A binder to this site on a multi-ubiquitin domain-containing protein from Pseudomonadota has to cover strands and loops where acidic, basic and greasy side chains lie close together, without stranding a charge or burying an unpaired polar group. No experiment backs what follows: the structures and outcomes are all predictions.

Target sequence: MTNAAQHATKIVLNLDEIEVHQEKLTYAQLVHLAYPQDPPADTSDFIYTITITYPDGESLSLARGDKPVPVKEGMVCHVRKTGRS

Starting antibody Fv: VH: EVQLQESGPSLVKPSQTLSLTCSVTGDSVDESFWSWIRKFPGNKLEYMGYITYSGTAYYHPSLKSRISITRDTSKNQYYLQLNSVTTEDTATYYCARIALPYWGQGTSVTVSS VL: DIVLTQSPATLSVTPGDSVSLSCRASQSIDDILHWYQQKSHESPRLLIKYASERLSGIPSRFSGSGSGTDFTLSINSVETEDFGMYFCQQTYSALLTFGGGTKLEIK

Computed backbone of the complex, before any changes:
Amino acid sequence: MTNAAQHATKIVLNLDEIEVHQEKLTYAQLVHLAYPQDPPADTSDFIYTITITYPDGESLSLARGDKPVPVKEGMVCHVRKTGRS
Amino acid sequence: EVQLQESGPSLVKPSQTLSLTCSVTGDSVDESFWSWIRKFPGNKLEYMGYITYSGTAYYHPSLKSRISITRDTSKNQYYLQLNSVTTEDTATYYCARIALPYWGQGTSVTVSS
Amino acid sequence: DIVLTQSPATLSVTPGDSVSLSCRASQSIDDILHWYQQKSHESPRLLIKYASERLSGIPSRFSGSGSGTDFTLSINSVETEDFGMYFCQQTYSALLTFGGGTKLEIK
């Protein structure tokens, strides 16, 4: 059954391909995708650094509390556990 | 197990088009991101470009005017075309999956009259 | 383009020596720098991802460090199987680039 093919987008996360169905992703959603065994990021004492690069070359950082980022085919996400509060 | 194998001519004359094929097994060309990379004499590596699972290609700016990356999903293959080659295009050409990369063995191409 | 400059170009050593290979980026790339090994007649093999994370199956004598612009691959007690080319690669930008390589050769 080909349901939601236009809703599924593959992205590169931490050198791995993953399929997502969202049009936008939050800090917490990206952390969960990268570290599914970690507690929810919005209540965690871990600090995560997120860097995103789009195929057109635009790059941005995403921090806790930032607006969700648009999902685009082939966007490259680096979600790195960089500290503890 | 994902495997990639390059094929094509080992000798191309200047000004002609270099055409290479990457045959993929263990994964589907329409489900991943697939690249071409070359290694020059002297061991410098150059990322040439890639094609997405939907068929969109992105190229290194220095090659943009003469490179084309395409695919045939029914054969599970993707292709490199490099137009107007010169002796400076002599290199070993690799196909590779981008994420958790698998590389082919490479194919040596010499551009010579 | 993000330029990665590797030094030295060639490093001649005796098995058992410990060595450090340098990769310097033309701009900050956080820790988004990866190290490959390529032996003669083989395809490149990913050794270390994200500056310091050794892949499964890579011997513990390999280690990586650095962030920002300066990165180091260290090999503690070089073994004969370690000779070959070493490349750094960044995936920070959409335009992926490699360093020029360091050849590790037997003295």
């Amino acid at each position: 059954m080909t349901n939601a093919a236009q809703h599924a987008t593959k992205i590169v996360l931490n050198l791995d391909e993953i399929e997502v169905h969202q049009e936008k992703l939050t800090y917490a959603q990206l952390v969960h995708l990268a570290y599914p065994q970690d507690p929810p990021a919005d209540t965690s004492d871990f600090i995560y650094t997120i860097t995103i690069t789009y195929p057109d070359g635009e790059s941005l950082s995403l921090a806790r509390g930032d607006k969700p980022v648009p999902v685009k085919e082939g966007m490259v996400c680096h979600v790195r556990k960089t500290g503890r509060s | 197990e994902v495997q990639l194998q390059e094929s094509g001519p080992s000798l191309v004359k200047p000004s002609q088009t270099l055409s290479l094929t990457c045959s993929v097994t263990g994964d589907s060309v329409d489900e991943s991101f697939w690249s071409w990379i070359r290694k020059f004499p002297g061991n410098k590596l150059e990322y040439m470009g890639y094609i997405t699972y939907s068929g969109t290609a992105y190229y290194h700016p220095s090659l943009k005017s003469r490179i084309s990356i395409t695919r045939d999903t029914s054969k599970n293959q993707y292709y490199l075309q490099l137009n107007s080659v010169t002796t400076e295009d002599t290199a070993t050409y690799y196909c590779a999956r981008i994420a958790l990369p698998y590389w082919g063995q490479g194919t040596s191409v010499t551009v010579s009259s | 383009d993000i330029v990665l400059t590797q030094s030295p170009a060639t490093l001649s050593v005796t098995p058992g020596d410990s060595v450090s290979l340098s990769c310097r980026a033309s701009q900050s790339i956080d820790d988004i720098l990866h190290w490959y090994q390529q032996k003669s007649h083989e395809s490149p093999r990913l050794l270390i991802k994200y500056a310091s994370e050794r892949l499964s199956g890579i011997p513990s004598r390999f280690s990586g460090s650095g962030s920002g612009t300066d990165f180091t691959l260290s090999i503690n007690s070089v073994e004969t199987e370690d000779f070959g080319m070493y490349f750094c690669q960044q995936t920070y930008s959409a335009l992926l680039t490699f360093g020029g390589g360091t050849k590790l050769e037997i003295k």

Residues are numbered sequentially along each chain, not by an antibody scheme.

## Step 1

Heavy-chain Tyr58Leu + light-chain Asp31Ile replaced a ring resting on target Pro55 and an acid paired with target Arg80. The variant underperformed the start by a wide margin in silico, and no reliable binding mode emerged. Losing either the ring or the salt bridge could explain this.

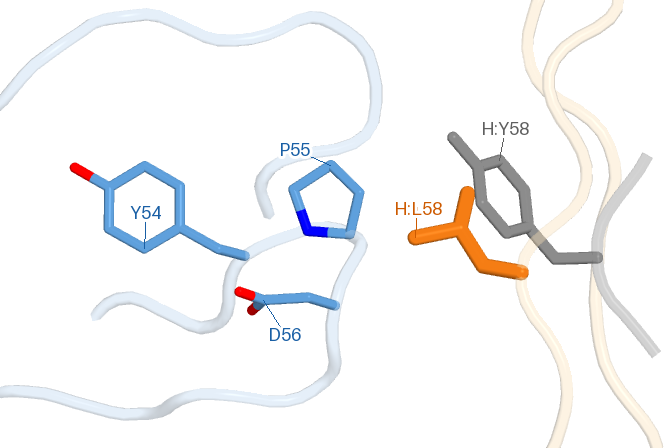
Heavy-chain Tyr58Leu near target Tyr54, Pro55 and Asp56, with the old side chain gray, the new one orange and target residues blue. These views use one predicted model apiece and draw its polar contacts as dashes; only those that persist from model to model count as bonds in the text.

## Step 2

Next came heavy-chain Tyr53Phe + light-chain His34Arg. Tyr53 had touched target Lys10 and Glu73 and hydrogen-bonded to the Lys10 backbone, while His34 lay against target Leu15. In silico, the pair badly underperformed the start. The complex could not be modelled confidently, perhaps because arginine put a long, charged side chain beside a leucine.

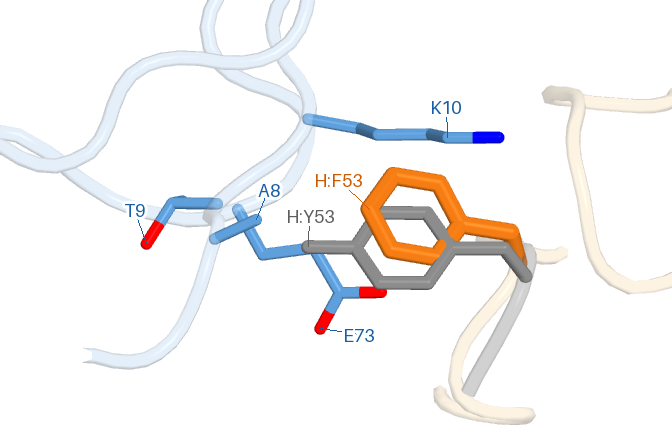
Heavy-chain Tyr53Phe with target Ala8, Thr9, Lys10 and Glu73.

## Step 3

Light-chain Tyr50His + Ala94Glu changed a tyrosine that covered target Asn14, Leu15, His78 and Arg80, and an alanine at the fringe. This underperformed the start in silico. His50 kept the tyrosine's hydrogen bond to His78 but stopped packing against it and Leu15, so the smaller ring probably covered too little. Glu94 only grazed target Thr53, and Arg80 traded its salt bridge with light-chain Glu53 for one with Asp30.

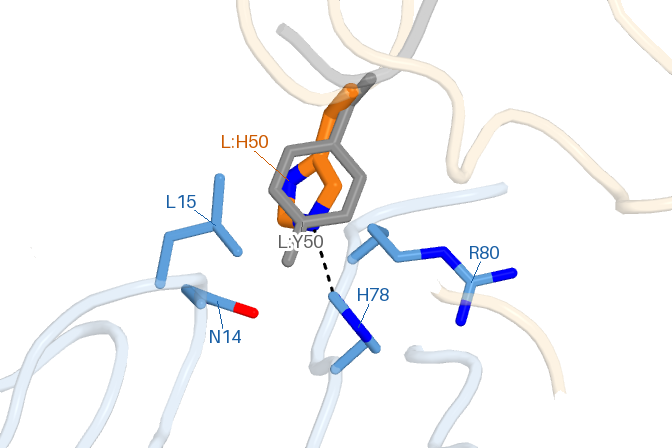
Light-chain Tyr50His with target Asn14, Leu15, His78 and Arg80.

## Step 4

Heavy-chain Glu31Gly + Ala99Arg altered a residue whose backbone bonded to target Lys10 and another tucked against target Asp16 and Glu17. The result fell far below the start in silico, with no trustworthy pose. Arginine might seem to suit those acids, but it may not have fitted, or glycine may have loosened its loop.

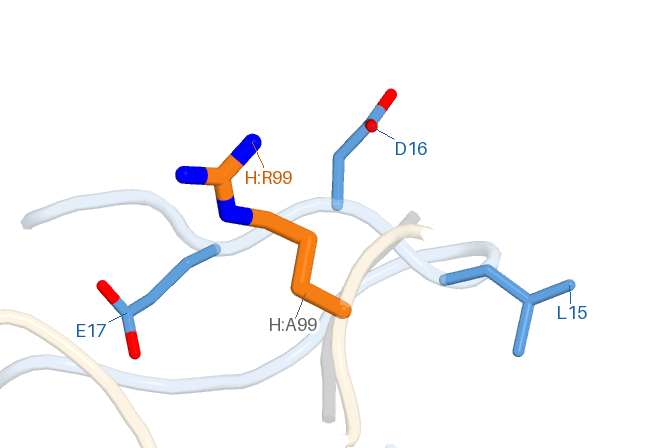
Heavy-chain Ala99Arg with target Leu15, Asp16 and Glu17.

## Step 5

Heavy-chain Glu31Ser + light-chain Leu95Tyr revisited the Lys10 backbone partner and changed a leucine with no stable target contact. This outperformed the start in silico, and both substitutions were carried forward. Ser31 kept the backbone hydrogen bond, which evidently did not need glutamate. Tyr95 just brushed target Asp56 and Gly57, so the contacts hardly explain the gain.

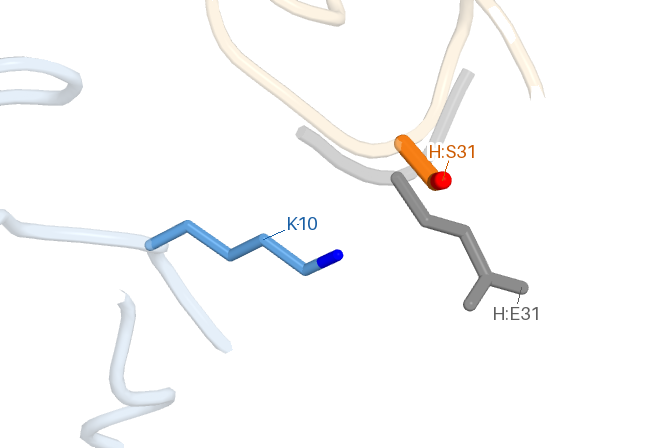
Heavy-chain Glu31Ser beside target Lys10.

## Step 6

Heavy-chain Thr52Trp + Ser54Asn replaced two hydroxyl-bearing residues, both hydrogen-bonded to target Glu73. The design heavily underperformed the best design so far in silico. Trp52 spread over target Pro55, Glu73 and Gly74, while Asn54 made no lasting contact. Extra surface apparently could not repay the lost hydrogen bonds.

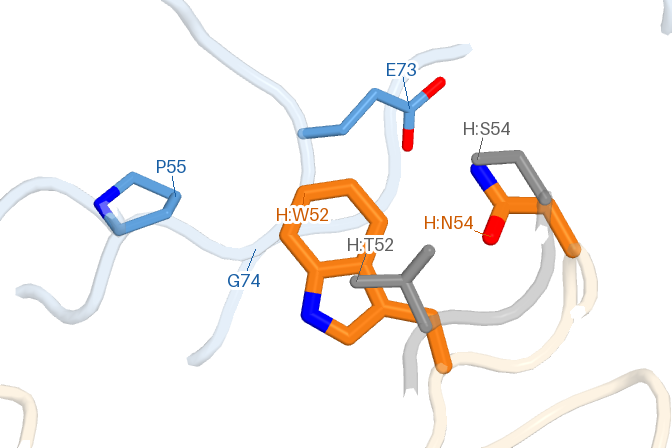
Heavy-chain Thr52Trp + Ser54Asn with target Pro55, Glu73 and Gly74.

## Step 7

In heavy-chain Phe33Leu + light-chain Ala94Gly, the old ring had spanned target Lys10, Val12, Glu17 and Gly74, and the alanine was peripheral. Computed performance was essentially unchanged. Leu33 retained only the Gly74 contact and a backbone bond to Glu17. New hydrogen bonds, including one from the Gly94 backbone to target Ser59, may have compensated.

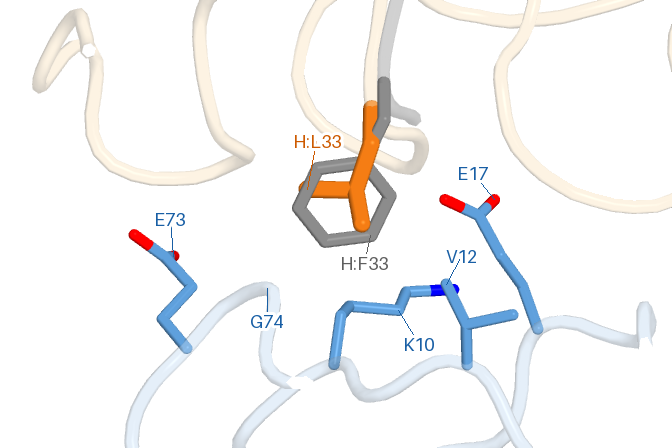
Heavy-chain Phe33Leu with target Lys10, Val12, Glu17, Glu73 and Gly74.

## Step 8

Heavy-chain Ser54Arg + Tyr58Pro changed a hydrogen-bond partner of target Glu73 and the ring on target Pro55. In silico, it greatly underperformed the best design so far. Yet Arg54 formed a salt bridge with Glu73 and bonded to the target Ala8 backbone, and Pro58 still touched Pro55. Proline may have strained the binder's backbone; the contacts alone do not account for the drop.

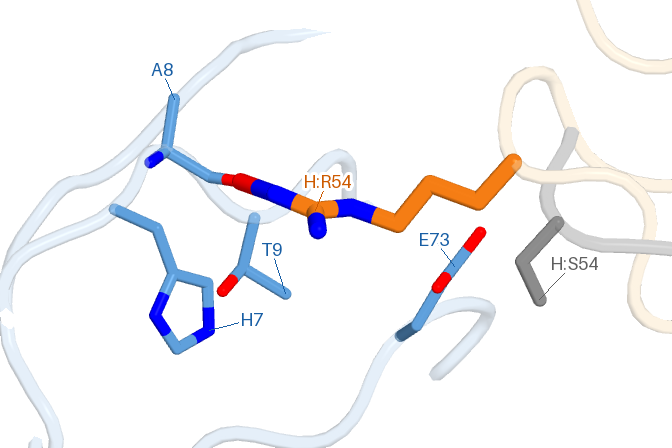
Heavy-chain Ser54Arg with target His7, Ala8, Thr9 and Glu73.

## Step 9

Heavy-chain Tyr53Pro + light-chain Tyr92Lys removed one tyrosine bonded to target Lys10 and Glu73 and another that by now only skimmed target Thr53 and His78. The pair outperformed the best design so far in silico and was kept. Pro53 still lay against Lys10 and Glu73, and the heavy-chain Ser54 backbone gained a bond to Glu73. Lys92 met target Thr51 and made a backbone bond to Thr53. Proline may have set the loop favorably, though either substitution could be responsible.

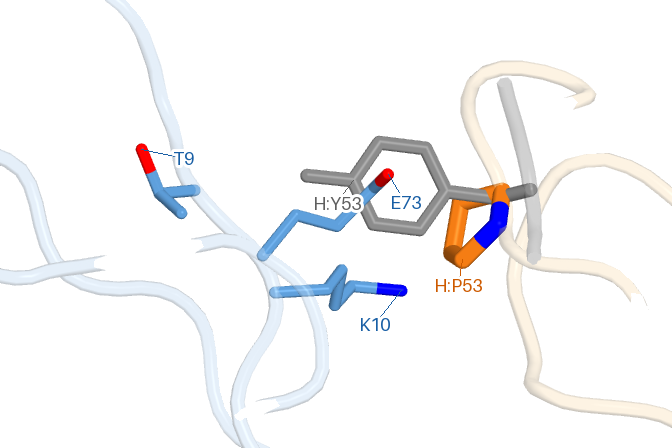
Heavy-chain Tyr53Pro with target Thr9, Lys10 and Glu73.

## Step 10

Heavy-chain Phe33Ile + Pro53Trp changed two residues that both touched target Lys10 and Glu73, with Phe33 also reaching Val12 and Gly74. Severe underperformance followed in silico. Ile33 was left with just a backbone bond to target Glu17, and Trp53 reached nothing new. Since Leu33 had been tolerated, isoleucine's branching or the loss of proline seems likelier than the missing ring alone.

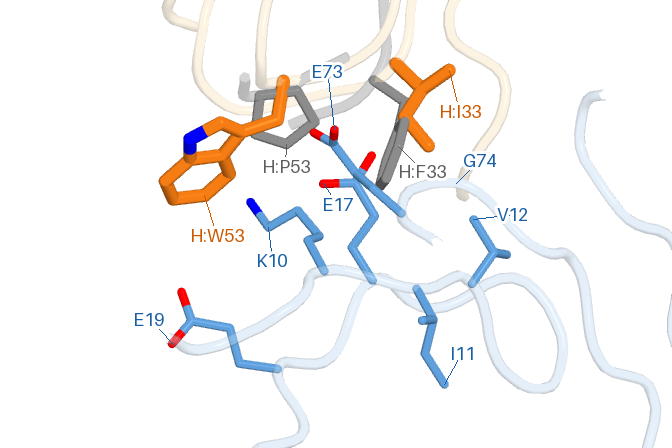
Heavy-chain Phe33Ile + Pro53Trp with target Lys10, Val12, Glu17, Glu73 and Gly74.

## Step 11

Heavy-chain Tyr50Asn + Ser54Asp replaced a tyrosine faintly touching target Pro55 and Gly74 and the serine bonded to target Glu73. The variant ran about level with the best design so far in silico. Asn50 had no consistent contact. Asp54 brought like charges together but kept the backbone bond to Glu73, which may matter more than the serine hydroxyl.

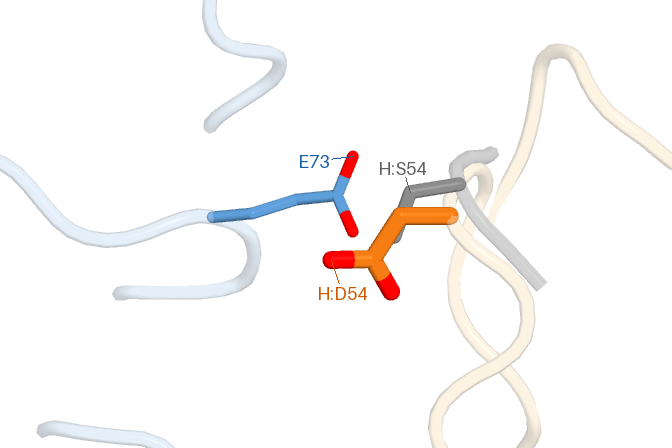
Heavy-chain Ser54Asp beside target Glu73.

## Step 12

Heavy-chain Thr52Ile + Tyr58Thr altered the threonine bonded to target Glu73 and the ring on target Pro55. This substantially underperformed in silico. Ile52 touched Glu73 but could not hydrogen-bond through its side chain, and Thr58 scarcely reached Pro55. Both losses plausibly contributed.

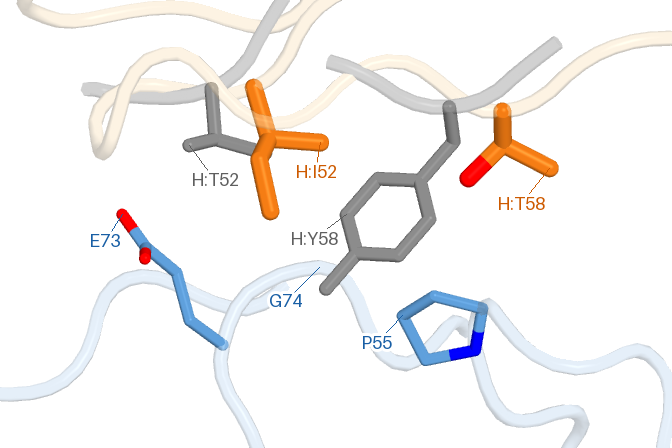
Heavy-chain Thr52Ile + Tyr58Thr with target Pro55, Glu73 and Gly74.

## Step 13

Light-chain Ile32Thr + Tyr50Phe changed two residues lying against target His78. In silico, the design trailed the best design so far by a long way. Both kept their packing partners, but Phe50 lacked the hydrogen bond to His78, and light-chain Lys92 and Ala94 lost contacts. The missing hydroxyl is a reasonable suspect, as is the smaller, more polar Thr32.

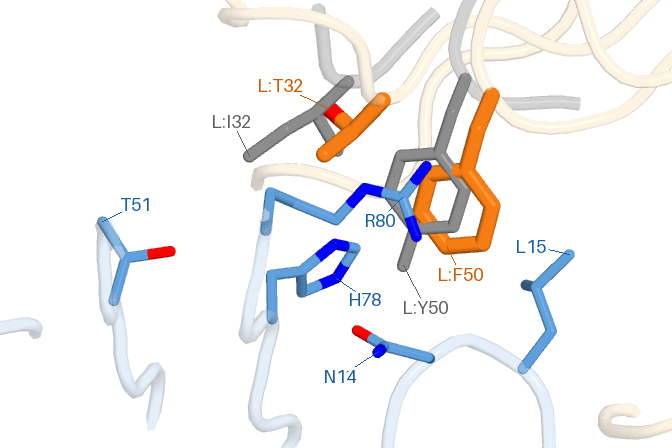
Light-chain Ile32Thr + Tyr50Phe with target Asn14, Leu15, Thr51, His78 and Arg80.

## Step 14

Heavy-chain Ile98Phe + light-chain Leu96Trp enlarged two residues with no persistent target contact. The variant outperformed the best design so far in silico and replaced it. Phe98 reached target Val12 and Val76, Trp96 also met Val76, and heavy-chain Ala99 shifted from target Asp16 and Glu17 to Val12 and Leu15. Burying these hydrophobic residues probably outweighed the loss of light-chain Lys92's backbone bond.

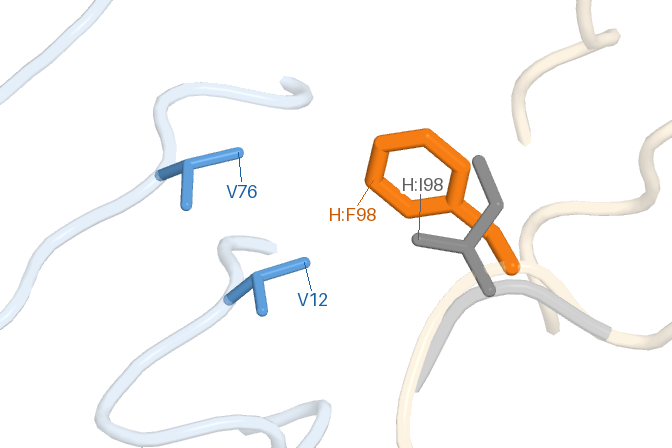
Heavy-chain Ile98Phe with target Val12 and Val76.

## Step 15

Heavy-chain Tyr58Phe + light-chain Asp30Glu modified the ring on target Pro55 and an acid just within reach of target Thr51. The prediction barely moved. Phe58 still rested on Pro55, suggesting that the hydroxyl was dispensable, and Glu30 stayed at the margin.

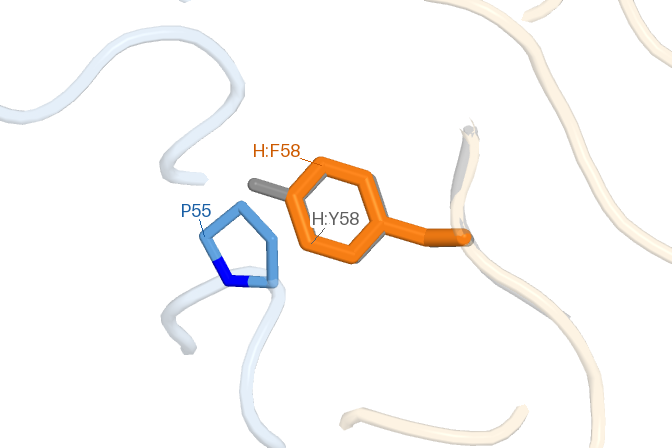
Heavy-chain Tyr58Phe beside target Pro55.

## Step 16

Heavy-chain Ser31Thr + light-chain Tyr50Trp changed the backbone partner of target Lys10 and the tyrosine bonded to target His78. It underperformed the best design so far in silico. Thr31 kept its bond, but Trp50 lost His78 altogether, and the backbone bond between heavy-chain Leu100 and target Leu15 disappeared. The larger ring may have pushed the surfaces apart.

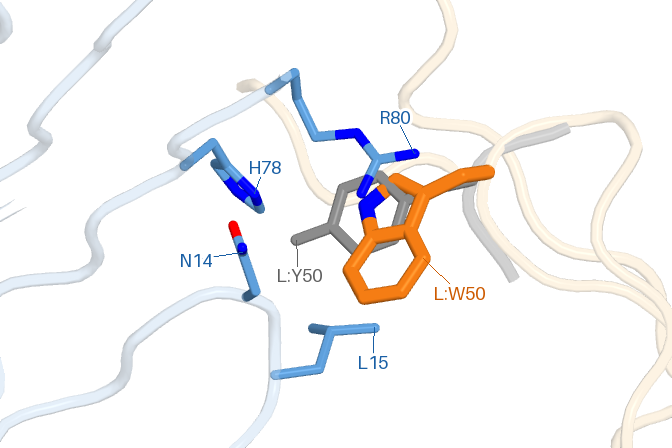
Light-chain Tyr50Trp with target Asn14, Leu15, His78 and Arg80.

## Step 17

Heavy-chain Ser32Tyr + Tyr50Phe replaced a serine hydrogen-bonded to target Glu17 and a tyrosine at the edge of target Pro55. The outcome was roughly a tie in silico. Tyr32 leaned against Glu17, perhaps offsetting the lost bond, while Phe50 remained peripheral.

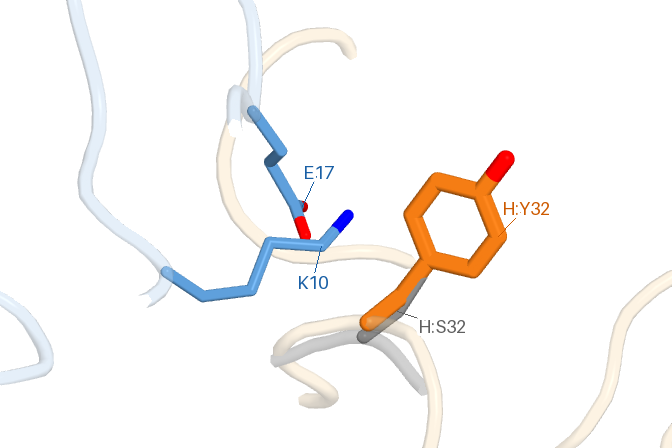
Heavy-chain Ser32Tyr with target Lys10 and Glu17.

## The resulting design

The overall best came from step 14 and far outperformed the start in silico, with a confidently predicted interface. It carried heavy-chain Glu31Ser + Tyr53Pro + Ile98Phe and light-chain Tyr92Lys + Leu95Tyr + Leu96Trp.

Final sequence: VH: EVQLQESGPSLVKPSQTLSLTCSVTGDSVDSSFWSWIRKFPGNKLEYMGYITPSGTAYYHPSLKSRISITRDTSKNQYYLQLNSVTTEDTATYYCARFALPYWGQGTSVTVSS VL: DIVLTQSPATLSVTPGDSVSLSCRASQSIDDILHWYQQKSHESPRLLIKYASERLSGIPSRFSGSGSGTDFTLSINSVETEDFGMYFCQQTKSAYWTFGGGTKLEIK

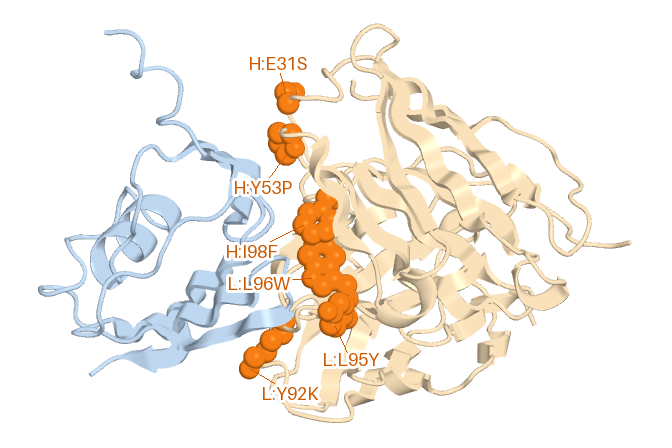
The final complex, with the target pale blue, the binder pale orange and side chains that differ from the start as orange spheres.

Because substitutions came in pairs, single-position preferences are inferences. The predictions favored aromatic side chains at heavy-chain 98 and light-chain 96 to cover target Val12 and Val76, and an aromatic ring at heavy-chain 58 for target Pro55. Around target Glu73, they favored heavy-chain Thr52 for its hydroxyl, Pro53, and serine or aspartate at 54. Light-chain Tyr50 combined broad packing with a hydrogen bond to target His78, which no replacement matched. Light-chain Asp31 and Glu53 supplied acids for target Arg80, while heavy-chain backbone bonds held target Lys10, Leu15 and Glu17.

The predictions argued against replacing light-chain Tyr50, losing the heavy-chain 52 hydroxyl or 58 ring, and, less certainly, placing arginine at heavy-chain 54 or 99 or light-chain 34.